A methionine on a helix of the target, a zinc-ribbon domain-containing protein from Fusarium, lies where a loop and a helix of the starting binder both reach the surface. That binder is a 72-residue miniprotein. All structures and binding effects here are computed predictions, not measurements.

Target sequence: MFCASCGQEGHGRFCSNCGTGLDKKIPLLAPAGPVHWAEQTNYEALMEYPEVKHKLAHQVMRDKRLTEEELLRHAPKVVTTLYSYDQSFSAMLNMKTGKSDARTFAKPCGSIIVAAMCYLTWARFEVTTVRQGIDLVALSCKITSDAWAPEGELNIVISKLEEELTRIEVKTHFPGIIIDWGRSRRILSKLFVFCGDAEVE

Starting binder: GLENFEIRIEGRRIVVRRRDGEAARPAFERAAEFLREQFGDRARVDRDRGEIVVDPEDDLYRAAAAVMILIA

Backbone model:
């Protein structure tokens, strides 16, 4: 649709053919009201919704203890992630050195983005980079090391196909590991459970 | 966000103090609302001092992480 203030009157500042010298400060979405968080595809906007904040807070308080060191690594980065868009998303997913899978869920894109963030928060996986596309969010994450495995990499791409149809693509990579012993499969499986259980309210 | 606040751990309590600035006042009111909703009576709000003190029942660091998420 247009962003428009081009003499299309009302509140259309979303059309660039009208000459942006005319500033319409009211968003085009004003008649429809605020965007519901589950329909939001912008990561920074999602993280500002009270509903999303409470869901993430719930997950960080579940099950696994949190050390002081983990606190310094995880909580601040959830809200300070750098925001960029580039073409490397597809190259990242085409790497042949890890386990990958993809699912499509009959849920709005924002709900799947939040479900993925809920999983990462619960699992204590550090989100190192967030990349924003038009209707796409890519998350680069560190998989926490344990006694039997070093730190791994988890890459997640969530894209809107339709208003109620979302694709999630996931790839793990464990540098220097010859035998995975099913950890990648367990990570992917659990992440998809979170997505399948994703709330929309 | 977090830039409007100073967060400290004092003993077993989490202390959120509002920084100076006009943006910090509405952020403080939102933070107080979120923390009261999450922690109930264990979040004490002092508007005169610009301070919220959370005395969690849960693990201290999990609660601190939740505070950071809620007030971001």
């Amino acid at each position: 649709m247009f962003c428009a203030s081009c003499g299309q009157e009302g509140h259309g500042r979303f059309c660039s053919n009208c000459g942006t010298g005319l500033d319409k400060k009211i968003p085009l979405l004003a008649p429809a009201g605020p965007v519901h968080w589950a329909e939001q595809t912008n990561y920074e906007a999602l993280m500002e919704y009270p509903e999303v904040k409470h869901k993430l807070a719930h997950q960080v308080m579940r099950d696994k203890r949190l050390t002081e060191e983990e606190l310094l690594r995880h909580a601040p980065k959830v809200v300070t992630t750098l925001y960029s868009y580039d073409q490397s998303f597809s190259a990242m997913l085409n790497m042949k050195t890890g386990k990958s899978d993809a699912r499509t869920f009959a849920k709005p894109c924002g709900s799947i983005i939040v479900a993925a963030m809920c999983y990462l928060t619960w699992a204590r996986f550090e989100v190192t980079t967030v990349r924003q596309g038009i209707d796409l969010v890519a998350l680069s994450c560190k998989i926490t090391s344990d006694a039997w495995a070093p730190e791994g990499e988890l890459n997640i791409v969530i894209s809107k196909l339709e208003e109620e149809l979302t694709r999630i693509e996931v790839k793990t990579h464990f540098p220097g590991i010859i035998i995975d012993w099913g950890r990648s499969r367990r990570i992917l499986s659990k992440l998809f459970v979170f997505c399948g259980d994703a709330e929309v309210e | 966000g977090l830039e409007n606040f100073e967060i400290r751990i004092e003993g077993r309590r989490i202390v959120v103090r509002r920084r100076d600035g006009e943006a910090a006042r509405p952020a403080f009111e939102r933070a107080a609302e979120f923390l009261r909703e999450q922690f109930g009576d264990r979040a004490r709000v002092d508007r005169d001092r610009g301070e919220i003190v959370v005395d969690p029942e849960d693990d201290l660091y999990r609660a601190a992480a939740a505070v950071m998420i809620l007030i971001a």

The methionine is target M61, and binder D58, R62 and A66 all touch it. The starting binder serves as the first working design.

## Trial 1: E22N

Binder E22 sits in a loop with no steady target contact. Set against the working design, the E22N variant has inferior predicted binding. N22 makes no steady contact either, so the contacts do not explain the loss.

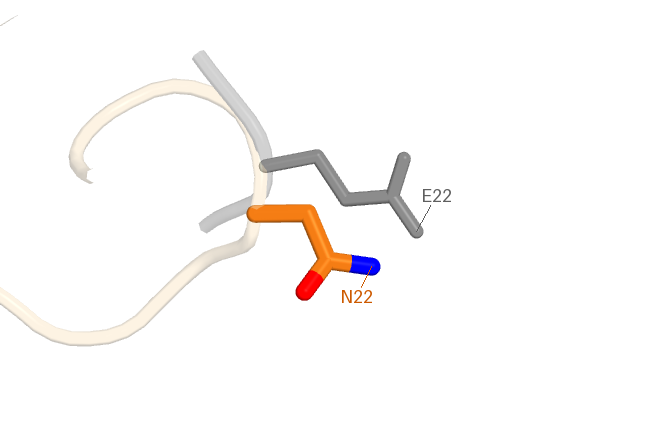
Close-up of E22N, with the old side chain gray and the new one orange; target residues, blue in other views, are too distant to appear. Here and below, any dashes link polar atoms that lie close in one sampled model; the description keeps to bonds found in a majority of the models.

## Trial 2: E37K, Q38E, Y61L, A66G

In binder helix 1, E37 hydrogen-bonds to target H54, while Q38 grazes H54, A57 and M61. In helix 2, Y61 lies against target L66, T67, E68 and L71, and A66 against A57 and M61. The prediction for these edits: a much worse binder. No reliable pose emerges. Charge reversal, loss of the aromatic ring and a helix-loosening glycine could each contribute.

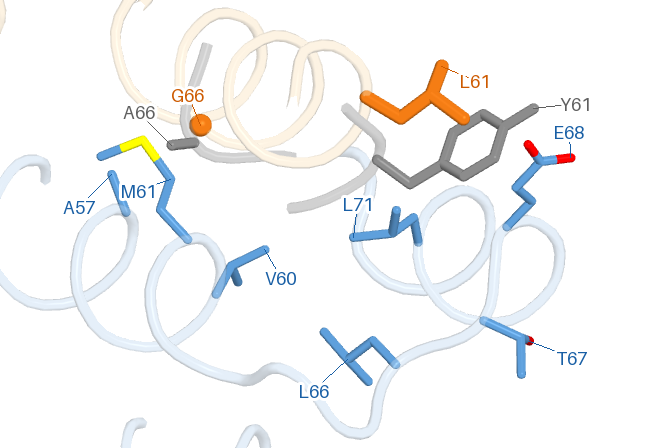
Y61L and A66G, with target A57, M61, L66 and L71.

## Trial 3: Y61W, A65N, L70I, A72D

Besides Y61, this set changes binder A65, which touches target V60; L70, which meets target K53, H54 and A57; and terminal A72, whose backbone hydrogen-bonds to K53. The set is a large loss for predicted binding. The variant cannot be placed with confidence. Polar asparagine beside a hydrophobic valine is one possible cost, though no edit is isolated.

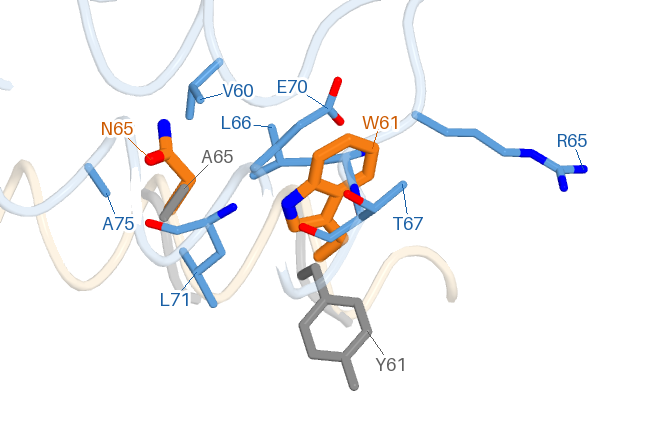
Y61W and A65N laid onto the earlier pose, near target V60, L66 and L71.

## Trial 4: F34V, E37Q, A64R, I71P

Binder F34, in helix 1, rests on target P50 and K53, and E37 bonds to H54. In helix 2, A64 touches target L71 and I71 brushes K53. After these edits, the binder is expected to bind far more loosely. Its pose is uncertain. Arginine may fit poorly against the leucine, and proline may break the end of the helix.

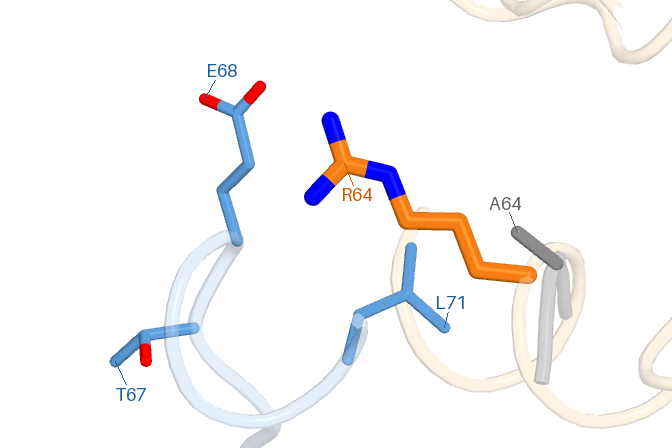
A64R laid onto the earlier pose, beside target T67, E68 and L71.

## Trial 5: G1S

G1, the binder's first residue, has no lasting contact with the target. Compared with the working design, G1S shows far inferior computed binding. Serine also lacks a steady contact, leaving the drop unexplained.

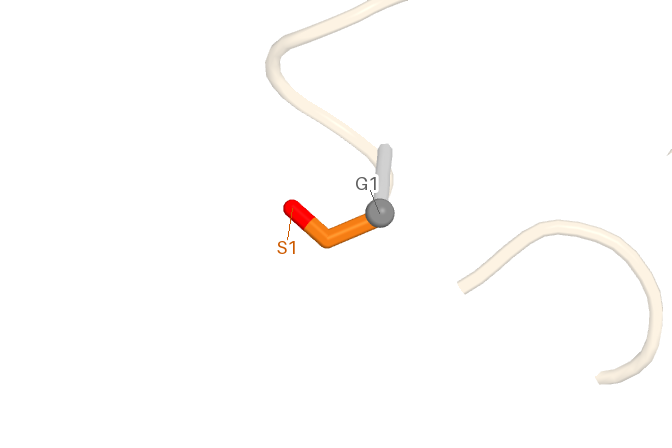
G1S, with no target residue near enough to draw.

## Trial 6: A66P, I69V, I71F, A72E

Binder A66 faces target A57 and M61, and I69, a turn along helix 2, meets K53, L56 and V60. Binder I71 and A72 both reach target K53. The modelled result: a much worse binder. There is no dependable pose to inspect. Proline, which lacks the amide hydrogen a helix needs, is a plausible but unproven cause.

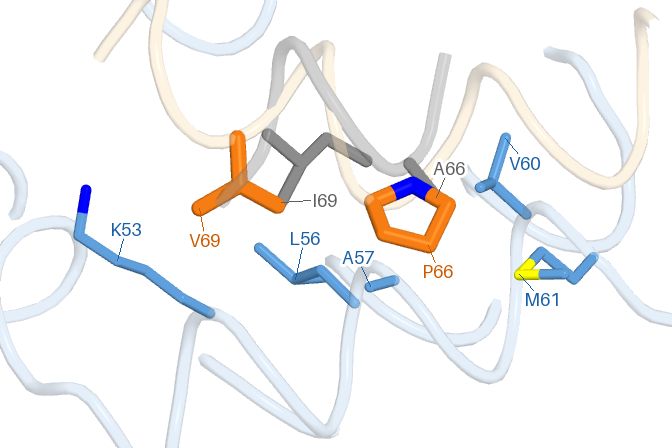
I69V and A66P laid onto the earlier pose, with target K53, L56, A57, V60 and M61.

## Trial 7: R62W

Binder R62, in helix 2, hydrogen-bonds to the backbone of target M61 and D63 and leans on M61 and R65. R62W alone is a large predicted loss for binding, and the binder's placement becomes uncertain. Arginine's flexible reach and multiple hydrogen-bond donors probably suit the carbonyls at the end of the target helix in a way a rigid indole cannot.

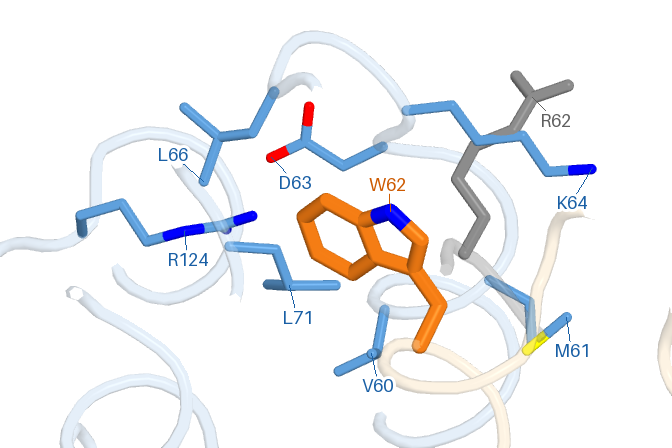
R62W among target V60, M61, D63, K64 and L66.

## Trial 8: F34Y

This edit adds a hydroxyl to the binder ring resting on target P50 and K53. After F34Y, the binder is predicted to bind much more loosely. Y34 keeps both partners, but binder Y61 leaves target L66 and T67. Binder R62 loses its bond to the M61 backbone while gaining contact with target L71. The hydroxyl may shift how the whole binder sits.

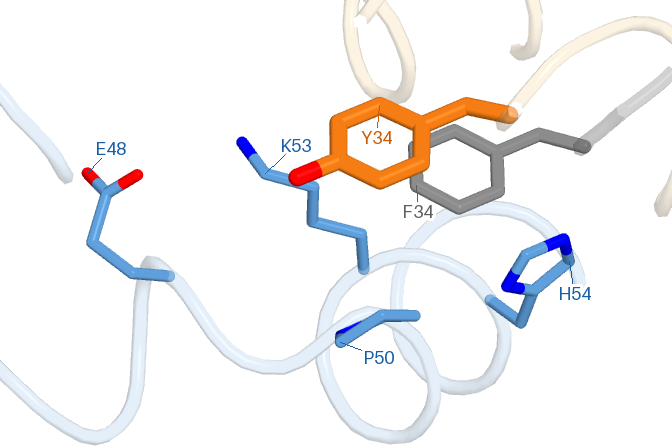
F34Y beside target E48, P50, K53 and H54.

## Trial 9: D58T

Binder D58, in the loop before helix 2, touches target M61. Against the working design, the modelled binding of D58T is far inferior. T58 holds no steady contact, binder E37 loses its bond to H54, and Y61 slips off L66 and T67. Binder Y61 and R62 now reach target L72 and L71, respectively. Aspartate may help position the start of helix 2 better than branched threonine does.

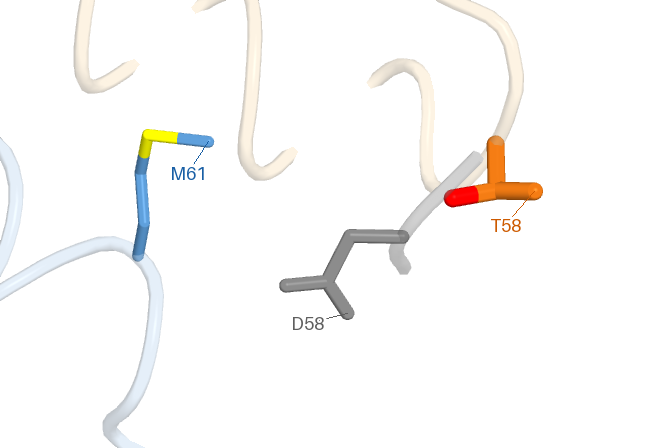
D58T next to target M61.

## Trial 10: L2R, D58R, Y61T, M68V

Binder loop residue L2 has no steady partner, D58 touches target M61, and both Y61 and M68 in helix 2 reach target L71. The computed verdict: a much worse binder. No trustworthy pose results. Threonine and valine may be too short to cover the leucine, and arginine at 58 may repel target R65.

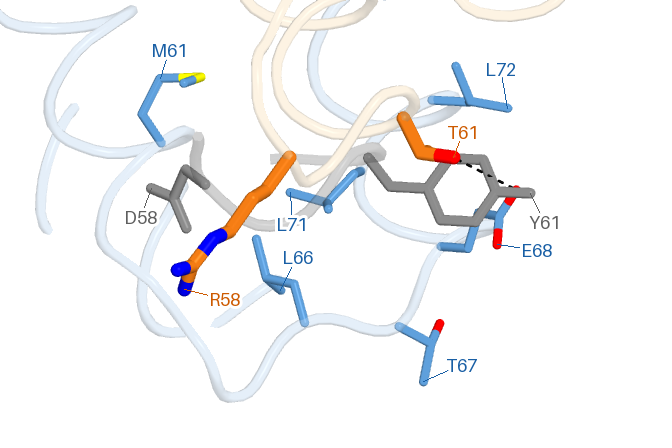
Y61T and D58R, with target M61, L66, T67, E68 and L71.

## Trial 11: F34V, Y61R, A65E, A66V

Binder F34 covers target P50 and K53, Y61 the stretch around L66, A65 the V60 side chain, and A66 both A57 and M61. Together the edits are a large loss for computed binding. The pose is unresolved. Placing charges against largely hydrophobic surface could be costly, but their effect cannot be separated from that of the valines.

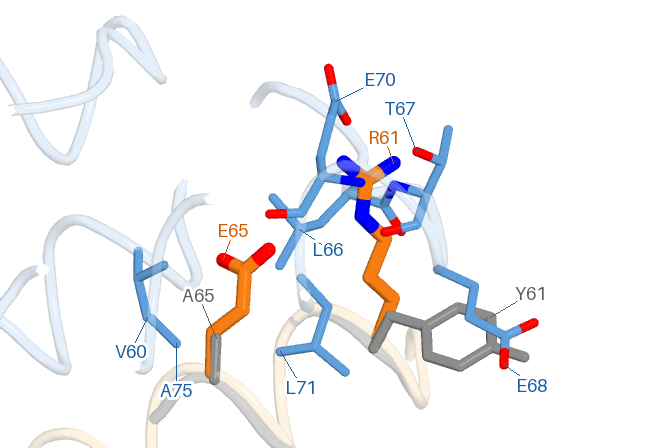
Y61R and A65E laid onto the earlier pose, near target V60, L66, E68 and L71.

## Trial 12: A72V

Binder A72 bonds to target K53 through its backbone. After A72V, the binder is expected to hold on far more loosely. Valine has the same backbone atoms, yet no convincing pose forms. Its bulk may keep the terminus from settling against the target.

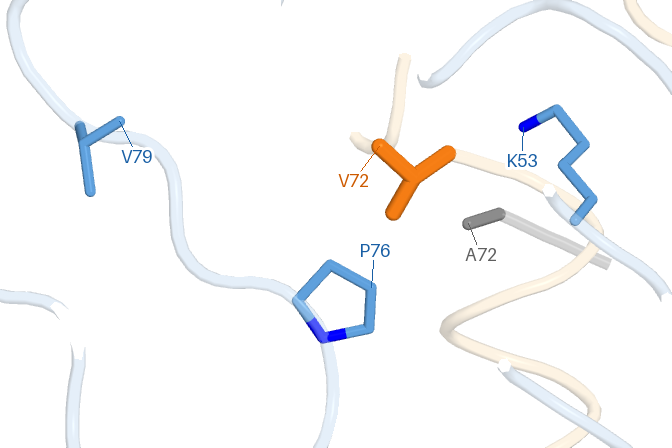
A72V with target K53, P76 and V79.

## Trial 13: F34I, E37A, A66W, I69L

All these binder positions face the target's helical stretch from P50 to M61, with E37 supplying the bond to H54. The predicted outcome: a much worse binder. New contacts cannot be read reliably. Tryptophan may be too large for the space alanine occupies, and alanine at 37 cannot make the side-chain hydrogen bond.

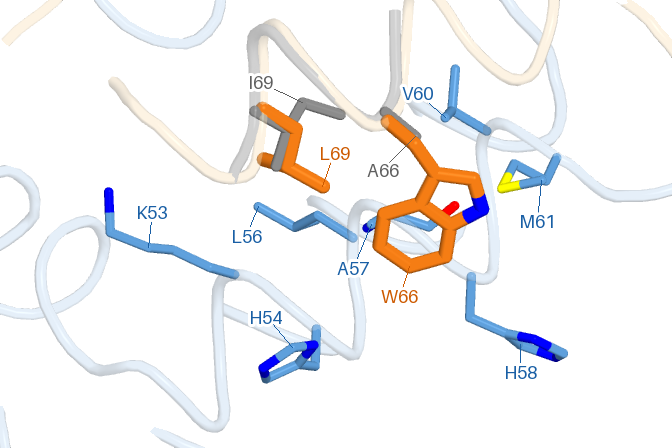
I69L and A66W laid onto the earlier pose, with target K53, L56, A57, V60 and M61.

## Trial 14: G1S, E22N, P26A, A65L

The working design is still the starting binder. Its G1, E22 and helix 1 residue P26 have no steady target contacts, while A65 touches only target V60. Set against it, this variant has superior predicted binding and becomes the working design, with all four edits kept.

L65 retains V60 and extends to target L66 and L71, while the other edited residues still lack steady contacts. Binder R62 gives up its packing against M61, and I69 its contact with V60. Leucine plausibly fills a hydrophobic hollow, consistent with the losses of the sets carrying asparagine or glutamate here. It is not isolated, however, and P26A could steady helix 1. G1S and E22N each lose alone, so their retention is no evidence that they help.

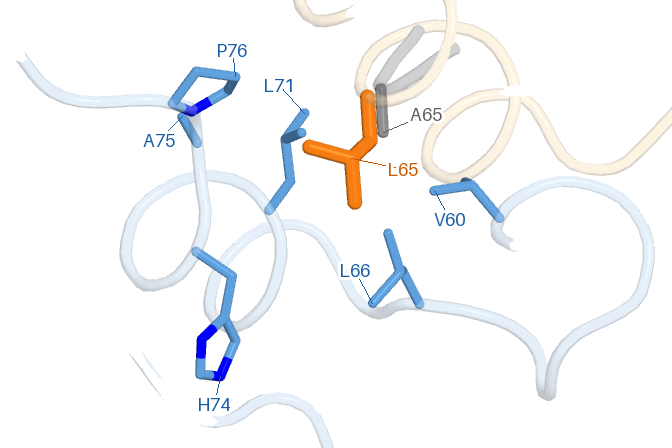
A65L among target V60, L66, L71, H74, A75 and P76.

## Trial 15: G21P

Binder G21 lies in a loop without a steady target partner. G21P: a better binder, by prediction, and the edit is carried forward.

P21 has no steady partner either, but contacts shift elsewhere. Binder R30 gains target P50 and comes near the like-charged K53, and F34 trades P50 for A57. Binder E37 stops resting on H54, and D59 on R65. Proline may stiffen the loop and adjust how helix 1 sits, although the contacts alone do not establish this.

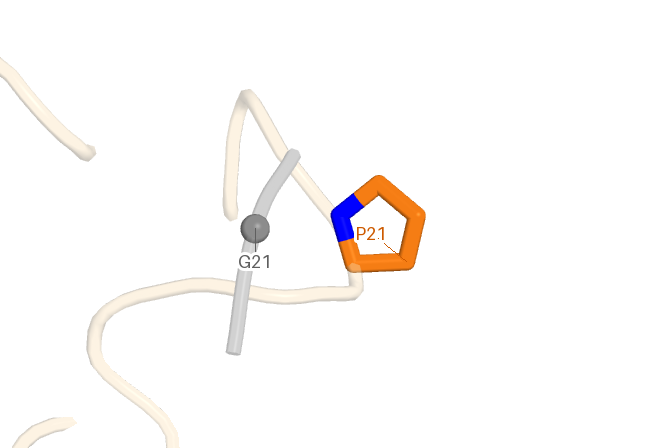
G21P, with the old binder laid onto the new pose and no target residue close enough to draw.

## The resulting design

The best design carries G1S, G21P, E22N, P26A and A65L, and its predicted binding is far better than the starting binder's.

Final sequence: SLENFEIRIEGRRIVVRRRDPNAARAAFERAAEFLREQFGDRARVDRDRGEIVVDPEDDLYRAALAVMILIA

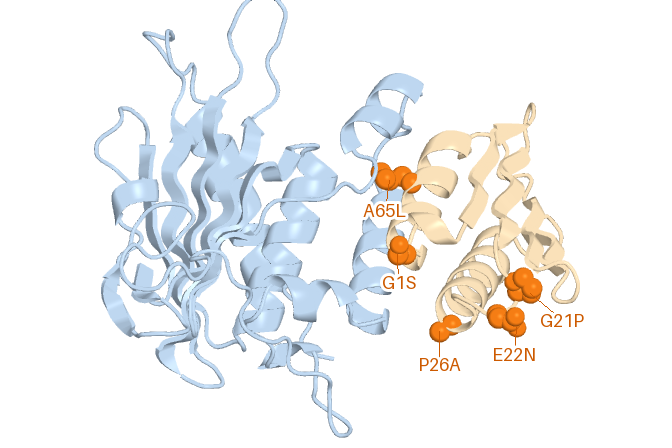
The whole final complex, with the target pale blue, the binder pale orange and the side chains that differ from the start as orange spheres.

## What the target wants

The predictions favor a largely hydrophobic face on binder helix 2. Aromatic Y61 covers target L66 through E68 and L71, leucine at 65 reaches V60, L66, L71 and H74, and A64 and M68 also meet L71. Small A66 fits against target A57 and M61, while aliphatic I69 and L70 lie along K53 and its neighbours. Evidence for these positions comes from contacts and combined edits.

Single edits give firmer support to binder R62, which bonds to the target backbone, and to D58, which forms a salt bridge with target R65 in the final model. They also favor phenylalanine over tyrosine at 34, alanine over valine at 72, and proline over glycine at 21.

The predictions disfavor sets that put proline or glycine into helix 2, enlarge position 66, or bring polar and charged side chains onto the hydrophobic face. Positions away from the target also need care, since edits there move predicted binding in both directions.